# Mutating a nanobody against an Arthrobacter DUF4352 protein

The target is a DUF4352 domain-containing protein from Arthrobacter, possibly a single domain of it.

Target sequence: MGELAGIRDANGEYLVTFVVNDIVVDIPCTEQFAEPPENGHFVALDVSVETSPNMLDSDLIQQFSMSSYTFQAIGPDGVTSNAGADSVATLFCLEDSLLLPTDIGPGEKANGLVLLDVASPSGILIYQDFWTGSAWEYAY

Starting nanobody, numbered sequentially along the chain: EVQLVESGGGLVQAGGSLRLSCAASGSTFNIYEVGWYRQAPGKQRVVVASITDAGYILYSNSVKGRFTISRDNAKNTVYLQMNSLKPEDTAVYYCWLKKYDGVRYWGQGTQVTVSS

In silico complex, binder last:
């Protein structure tokens, strides 16, 4: 957490960079019709993303996506959640202007929250990029 | 702007089936996500199902295995197939859609009543 992560082309140039700046366990919802978490705990990742204007040139990645369905959660005893890190409850907890844009194209900068619904208040979150299959782990 | 109109609600006996439709009109490009939520009398709204433009589907635990969401992009229509209906499924069902810019649009609702 706080470390620069990224996807590089064959020349070592970044196509995407991102930083998980903070992780907030049991974040309170802001929306009128918010539902309680279905899996147990809302967890929000504060993320900054920057994509290269040349991102599409490499054929490695067409867009950057980071949302609840790109995560897996592992509890403190190594137990993988059967429900993963998503649920319908994440869809209406936070005002959309607070959320990271779902799909980020070339030459963009974006900041926002990624909201998860996980079984345990602590453990390891695994982000996996759909296009490249690369994965990053975040203790929470 | 986008307008959403739900149809297909009605009265059905427990164990029965209904298919809801939600037709979208207006500026229907750049749609990221469509879904259904329901509200029973005196209860809080709850999300039932969603589907993204890439085909990623979520269901609430209460309907998983019984309900199926689908979309027909050529008709700008989203469907909810509801099987094995229970009295607890009685509610007004609303559709929504969300564009990539985050703007959401809401339908007017269709009543579903499941008798025991």
């Amino acid at each position: 957490m706080g470390e620069l992560a990224g996807i590089r082309d064959a020349n070592g140039e970044y196509l995407v960079t991102f930083v998980v700046n903070d992780i907030v366990v049991d974040i309170p919802c802001t929306e009128q019709f918010a539902e309680p978490p279905e899996n147990g705990h809302f967890v929000a990742l504060d993320v900054s993303v920057e994509t290269s204007p040349n991102m599409l040139d490499s054929d490695l990645i067409q867009q950057f996506s980071m949302s609840s369905y790109t995560f897996q959660a592992i509890g403190p005893d190594g137990v993988t959640s059967n429900a993963g890190a998503d649920s319908v409850a994440t869809l209406f907890c936070l005002e959309d202007s607070l959320l990271l844009p779902t799909d980020i194209g070339p030459g963009e900068k974006a900041n926002g929250l990624v909201l998860l619904d996980v079984a345990s208040p602590s453990g390891i979150l695994i982000y996996q990029d759909f296009w490249t299959g690369s994965a990053w782990e975040y203790a929470y | 702007e986008v307008q959403l109109v739900e149809s297909g609600g009605g009265l059905v006996q427990a164990g029965g089936s209904l298919r809801l439709s939600c037709a979208a009109s207006g500026s229907t490009f750049n749609i990221y996500e469509v879904g259904w939520y329901r509200q029973a009398p005196g209860k809080q709204r709850v999300v039932v199902a969603s589907i993204t433009d890439a085909g990623y589907i979520l269901y609430s635990n209460s309907v998983k295995g019984r309900f199926t969401i689908s979309r027909d992009n050529a008709k700008n229509t989203v469907y909810l197939q509801m099987n094995s209906l229970k009295p607890e499924d009685t509610a007004v069902y609303y559709c929504w859609l969300k564009k990539y810019d985050g703007v959401r649009y809401w339908g007017q609702g269709t009543q579903v009543t499941v008798s025991s």

All structures and binding effects described here come from computation rather than measurement.

## 1. Y32W/S50R/R104P

The Y32W/S50R/R104P mutant is predicted to bind less well than the reference, initially the starting nanobody. In the reference, CDR1 residue Y32 rests against target T102, and CDR2 residue S50 grazes target L91. R104, in CDR3, hydrogen-bonds to the backbone of target L91, lies against F92 and forms a salt bridge with D96. Proline cannot supply those polar interactions, but the mutant has no reliable modelled pose, and any of its mutations could be responsible.

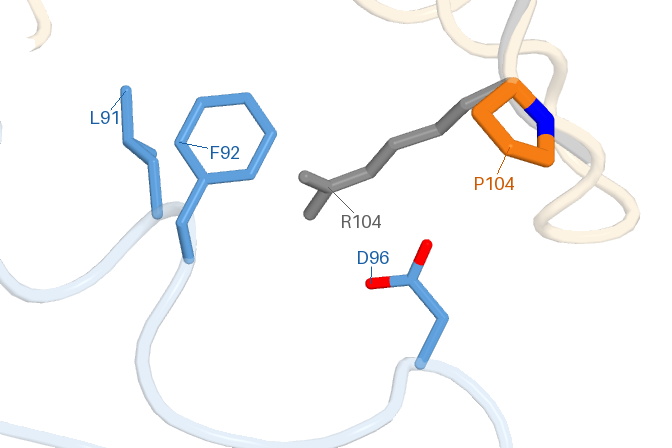
R104P overlaid on the reference pose near L91, F92 and D96, with the old side chain gray, the new one orange and target residues blue. Here and below, any dashes link polar atoms that lie close in one sampled model; the text follows the consensus of the predictions, so the two can differ.

## 2. Y56M/R104H

For Y56M/R104H, the computed binding is weakened relative to the reference. CDR2 residue Y56 normally packs against target Y69 and hydrogen-bonds to D86. Methionine lacks its hydroxyl, while histidine at 104 is shorter than arginine and mostly neutral, making it a poorer partner for target D96. With the mutant's placement uncertain, both explanations remain inferences.

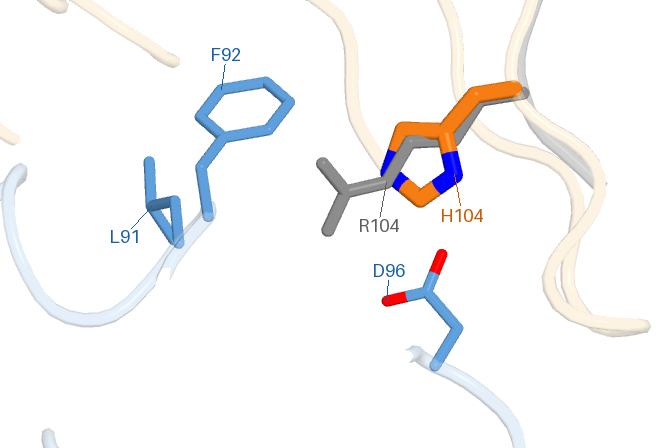
R104H overlaid on the reference pose beside target L91, F92 and D96.

## 3. Y56N

Y56N alone amounts to a predicted loss for binding. Asparagine offers less surface to target Y69 and probably cannot reach D86 as tyrosine does. No dependable pose confirms this, and the starting nanobody remains the reference.

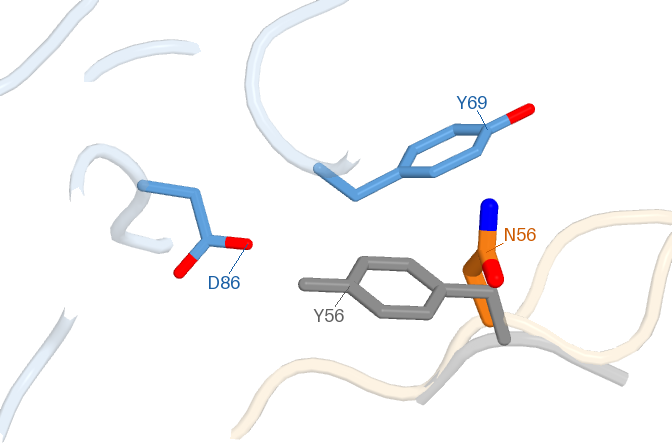
Y56N overlaid on the reference pose beside target Y69 and D86.

## 4. F29S/Y56N/Y59F

With F29S/Y56N/Y59F, modelled binding rises, and this mutant becomes the reference. N56 keeps the contact with target Y69 but gives up the hydrogen bond to D86, while binder T52 and L58 now also lean on Y69. Framework residue Q44 loses its hydrogen bond to the backbone of target A34.

Position 29, in CDR1, has no lasting target contact before or after, and position 59, in CDR2, only brushes target E38 and V88 with either ring. Since Y56N is unfavorable alone, the gain appears to require one or both companion mutations, although their own contacts do not explain why.

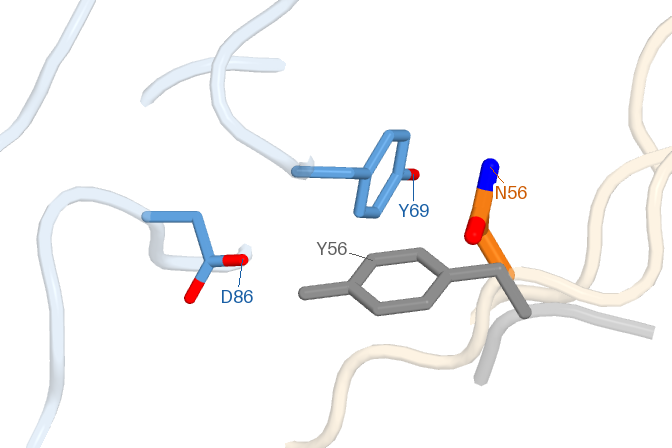
Y56N beside target Y69 and D86.

## 5. Y32L/S50E

After Y32L/S50E, predicted binding deteriorates sharply. Leucine removes the binder ring that meets target T102. Glutamate puts a charge where the small S50 skims target Y69 and L91, a largely nonpolar setting that would compensate poorly for lost hydration. The model cannot place this mutant reliably, and the two effects are not separated.

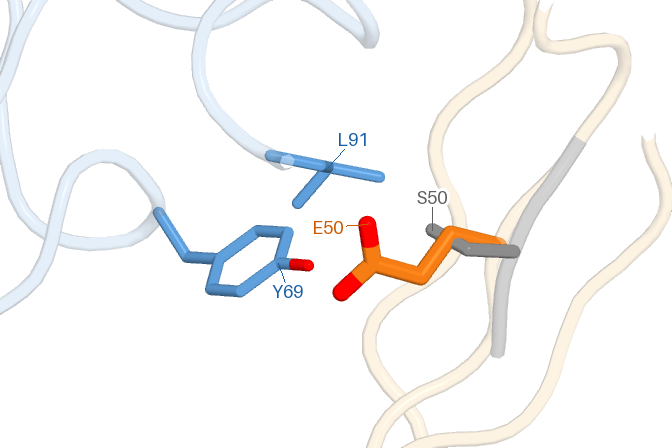
S50E overlaid on the reference pose beside target Y69 and L91.

## 6. E33R/L58S

The E33R/L58S mutant is expected to perform far worse than the reference. CDR2 residue L58 nestles among target Y69, D86, S87, V88 and L91, and a small, polar serine would probably leave that space underfilled. E33R also reverses a CDR1 charge at the margin of target Y69 and L91. Without a credible pose, lost packing is a plausible but unproven cause.

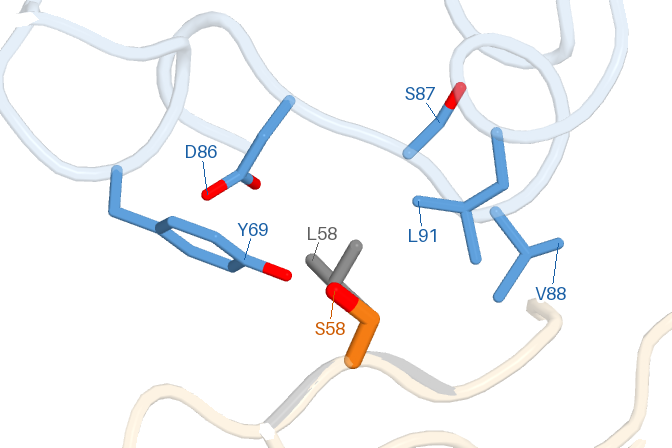
L58S overlaid on the reference pose among target Y69, D86, S87, V88 and L91.

## 7. I57Y/K98Y/R104F

For I57Y/K98Y/R104F, the prediction is greatly weakened binding. In the reference, CDR3 residues K98 and R104 both form salt bridges with target D96, which neutral aromatic rings cannot reproduce. CDR2 residue I57 has no persistent target contact. The mutant's orientation is unresolved, but leaving D96 without its positive partners is a likely contributor.

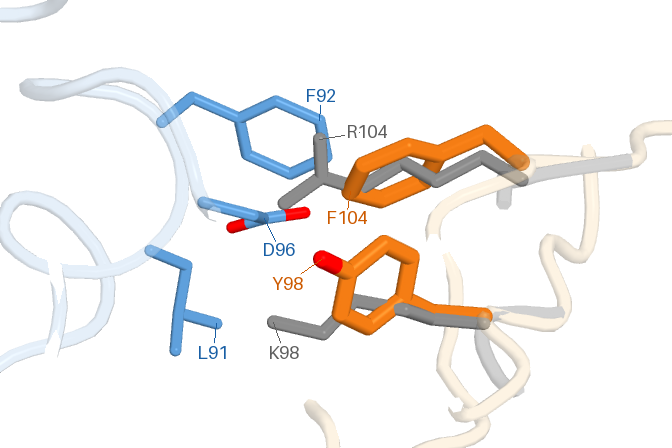
R104F and K98Y overlaid on the reference pose near target L91, F92 and D96.

## 8. S29F/E33I/F59Y

S29F/E33I/F59Y registers as a large computed loss, with no trustworthy pose. The reversions at binder positions 29 and 59 remove the mutations that accompanied N56 in mutant 4. E33I meanwhile substitutes a branched hydrocarbon for a carboxylate that only grazes target Y69 and L91. Such marginal contacts do not account for the size of the effect.

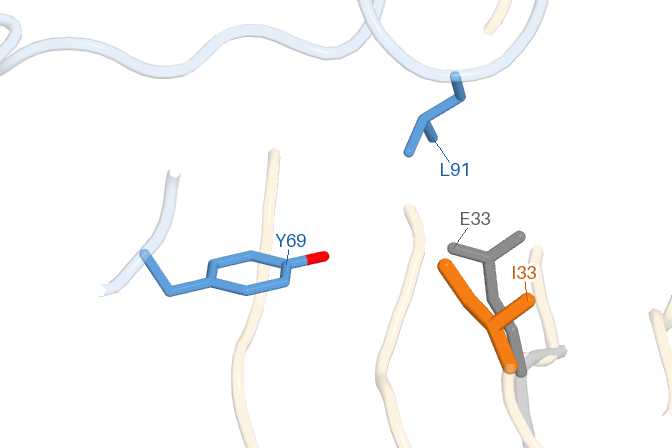
E33I overlaid on the reference pose beside target Y69 and L91.

## 9. N56Y/F59Y

With N56Y/F59Y, binding drops in the model. These reversions restore tyrosine beside target Y69 and at the fringe of E38 and V88, but the pose is too uncertain to tell whether the hydrogen bond to target D86 returns. The mutant differs from the start only by F29S, so that mutation alone does not reproduce the gain of mutant 4.

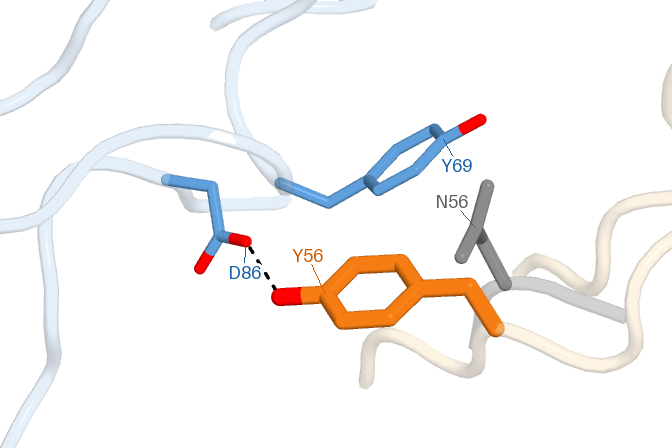
N56Y beside target Y69 and D86.

## 10. Y32R

After Y32R, expected binding deteriorates severely. As a single mutation, it shows that the prediction is sensitive to binder position 32 itself. Tyrosine presents a flat, neutral face to target T102, whereas arginine is flexible and charged. The ring may matter for that packing or for the shape of CDR1; the mutant's unreliable pose cannot distinguish the two.

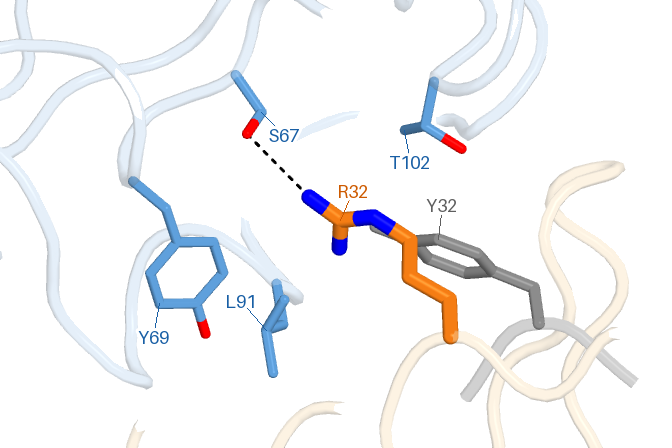
Y32R with target S67, Y69, L91 and T102.

## 11. E33Q/G102Y

The E33Q/G102Y mutant is predicted to fare much worse than the reference and has no well-defined binding position. Glutamine preserves the approximate shape of binder E33 but removes its charge. Binder G102, in CDR3, lies just within reach of target D96, so tyrosine could crowd the neighboring salt bridges or restrict a loop that relies on glycine's flexibility. Neither mutation is tested alone.

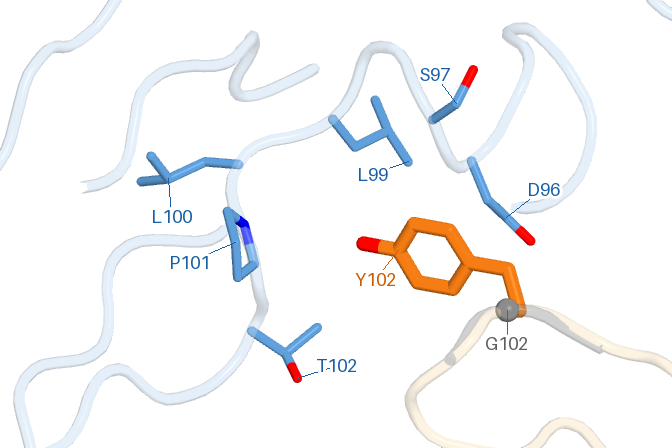
G102Y overlaid on the reference pose near target D96, S97, L99, L100, P101 and T102.

## 12. G55D/F59V

For G55D/F59V, the computed binding improves, and both mutations enter the reference. CDR2 position 55 makes no sustained target contact as either residue, and V59 brushes target E38 and V88 much as phenylalanine does. The new contacts arise in the framework, where Q44 settles against target F33 and S60 hydrogen-bonds to E38. A small adjustment of the binder's seating may explain the gain, which cannot be assigned to either mutation.

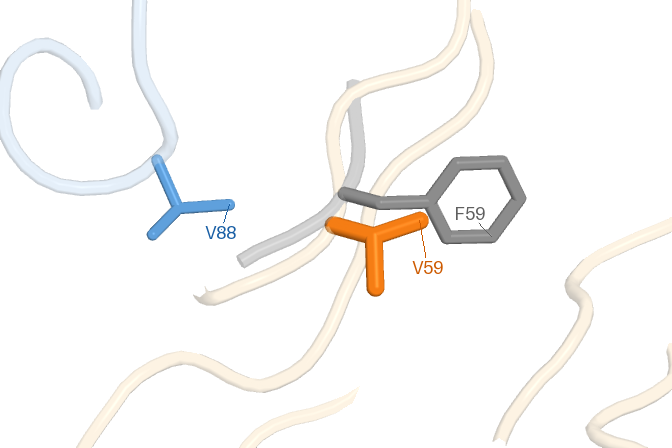
F59V beside target V88.

## 13. W96R/Y100D

W96R/Y100D represents a major predicted loss for binding. In CDR3, W96 covers target L91 and F92, a hydrophobic surface poorly suited to arginine. Y100 lies against target T102 and D103 and hydrogen-bonds to the latter, so aspartate there would bring like charges together. Both mutations look chemically unfavorable, though the mutant gives no firm pose in which to check this.

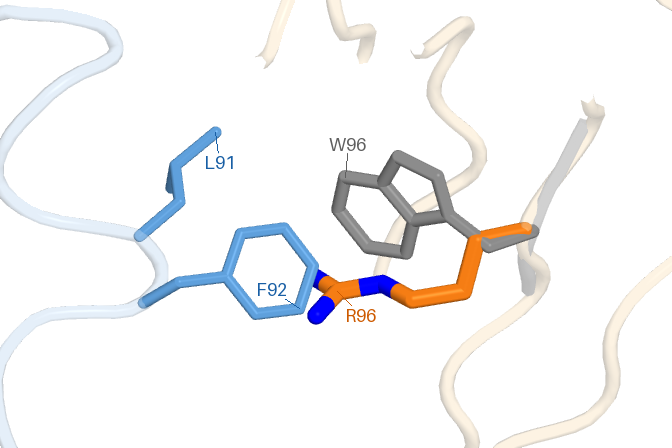
W96R overlaid on the reference pose beside target L91 and F92.

## 14. Y32R/L58E

With Y32R/L58E, modelled binding falls steeply, and the placement becomes uncertain. Glutamate at binder position 58 would introduce a negative charge beside target D86 and the nonpolar V88 and L91. However, Y32R is already very damaging alone in mutant 10, so this result says little about L58E itself.

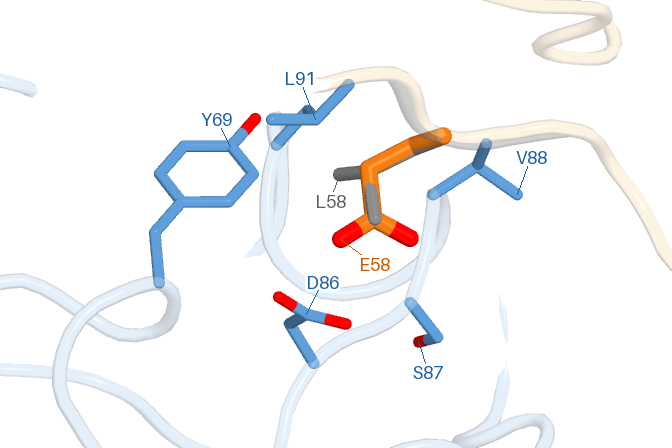
L58E overlaid on the reference pose among target Y69, D86, S87, V88 and L91.

## 15. Y32N/R104K

After Y32N/R104K, predicted binding declines heavily. Lysine retains the charge facing target D96 but lacks the flat guanidinium group that probably helps R104 engage L91 and F92 as well. Asparagine removes the binder ring beside target T102, which might suffice to cause the loss. No convincing pose emerges, and whether lysine could serve at 104 remains open.

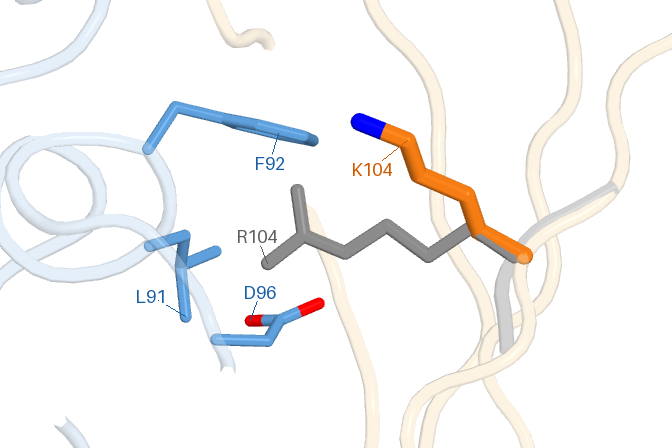
R104K overlaid on the reference pose beside target L91, F92 and D96.

## 16. Y100K

The Y100K mutant is predicted to outperform the reference and replaces it. Binder position 100 trades its packing against target T102 and D103, and its hydrogen bond to D103, for a salt bridge with D103. Binder D53 also lies close to D103, as it does in the starting design, and lysine may offset that repulsion. This single mutation suggests that charge pairing is worth more here than aromatic surface, consistent with the loss in the mutant carrying Y100D.

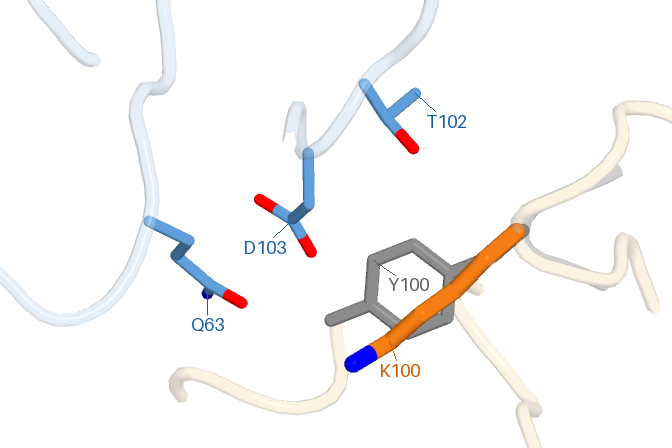
Y100K near target Q63, T102 and D103.

## What the predictions favor

The best design is mutant 16, which carries F29S/G55D/Y56N/F59V/Y100K. It has a confidently modelled interface and is predicted to bind far better than the start.

Final sequence: EVQLVESGGGLVQAGGSLRLSCAASGSTSNIYEVGWYRQAPGKQRVVVASITDADNILVSNSVKGRFTISRDNAKNTVYLQMNSLKPEDTAVYYCWLKKKDGVRYWGQGTQVTVSS

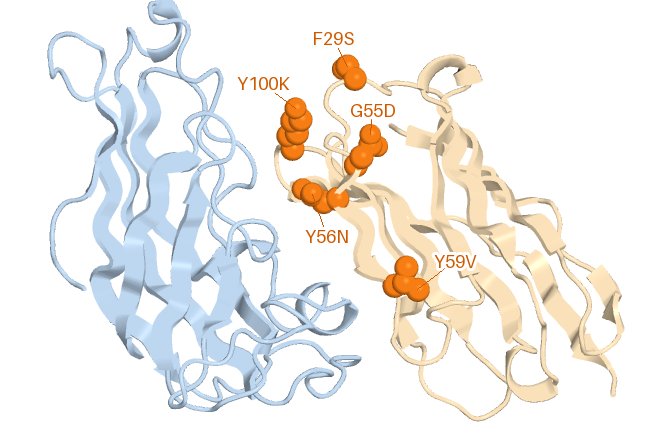
The final complex, with the target pale blue, the binder pale orange and side chains that differ from the start as orange spheres.

The predictions favor nonpolar cover for the target's helical V88 and L91 and loop residue F92, supplied by binder V47, L58, W96 and W106. Around this surface they favor positive side chains facing target aspartates: K98 and R104 at D96, and K100 at D103. Binder Y32 is best left against target T102, while T52, N56 and L58 share target Y69. The framework completes the interface, with Q44 and R45 against target F33, V46 and V47 along E35, and S60 and N61 hydrogen-bonding to E38.

Changes to avoid include replacing Y32, removing the positive partners of target D96, putting charged or small polar residues at binder positions 50, 58 and 96, and adding an acid opposite target D103. Mutants altering binder E33 or G102 are also disfavored. Of these warnings, only Y32R is established by a single mutation; the rest are inferred from combinations. Binder positions 29, 55, 56 and 59 offer room for change, but their predicted benefits appear only in combination.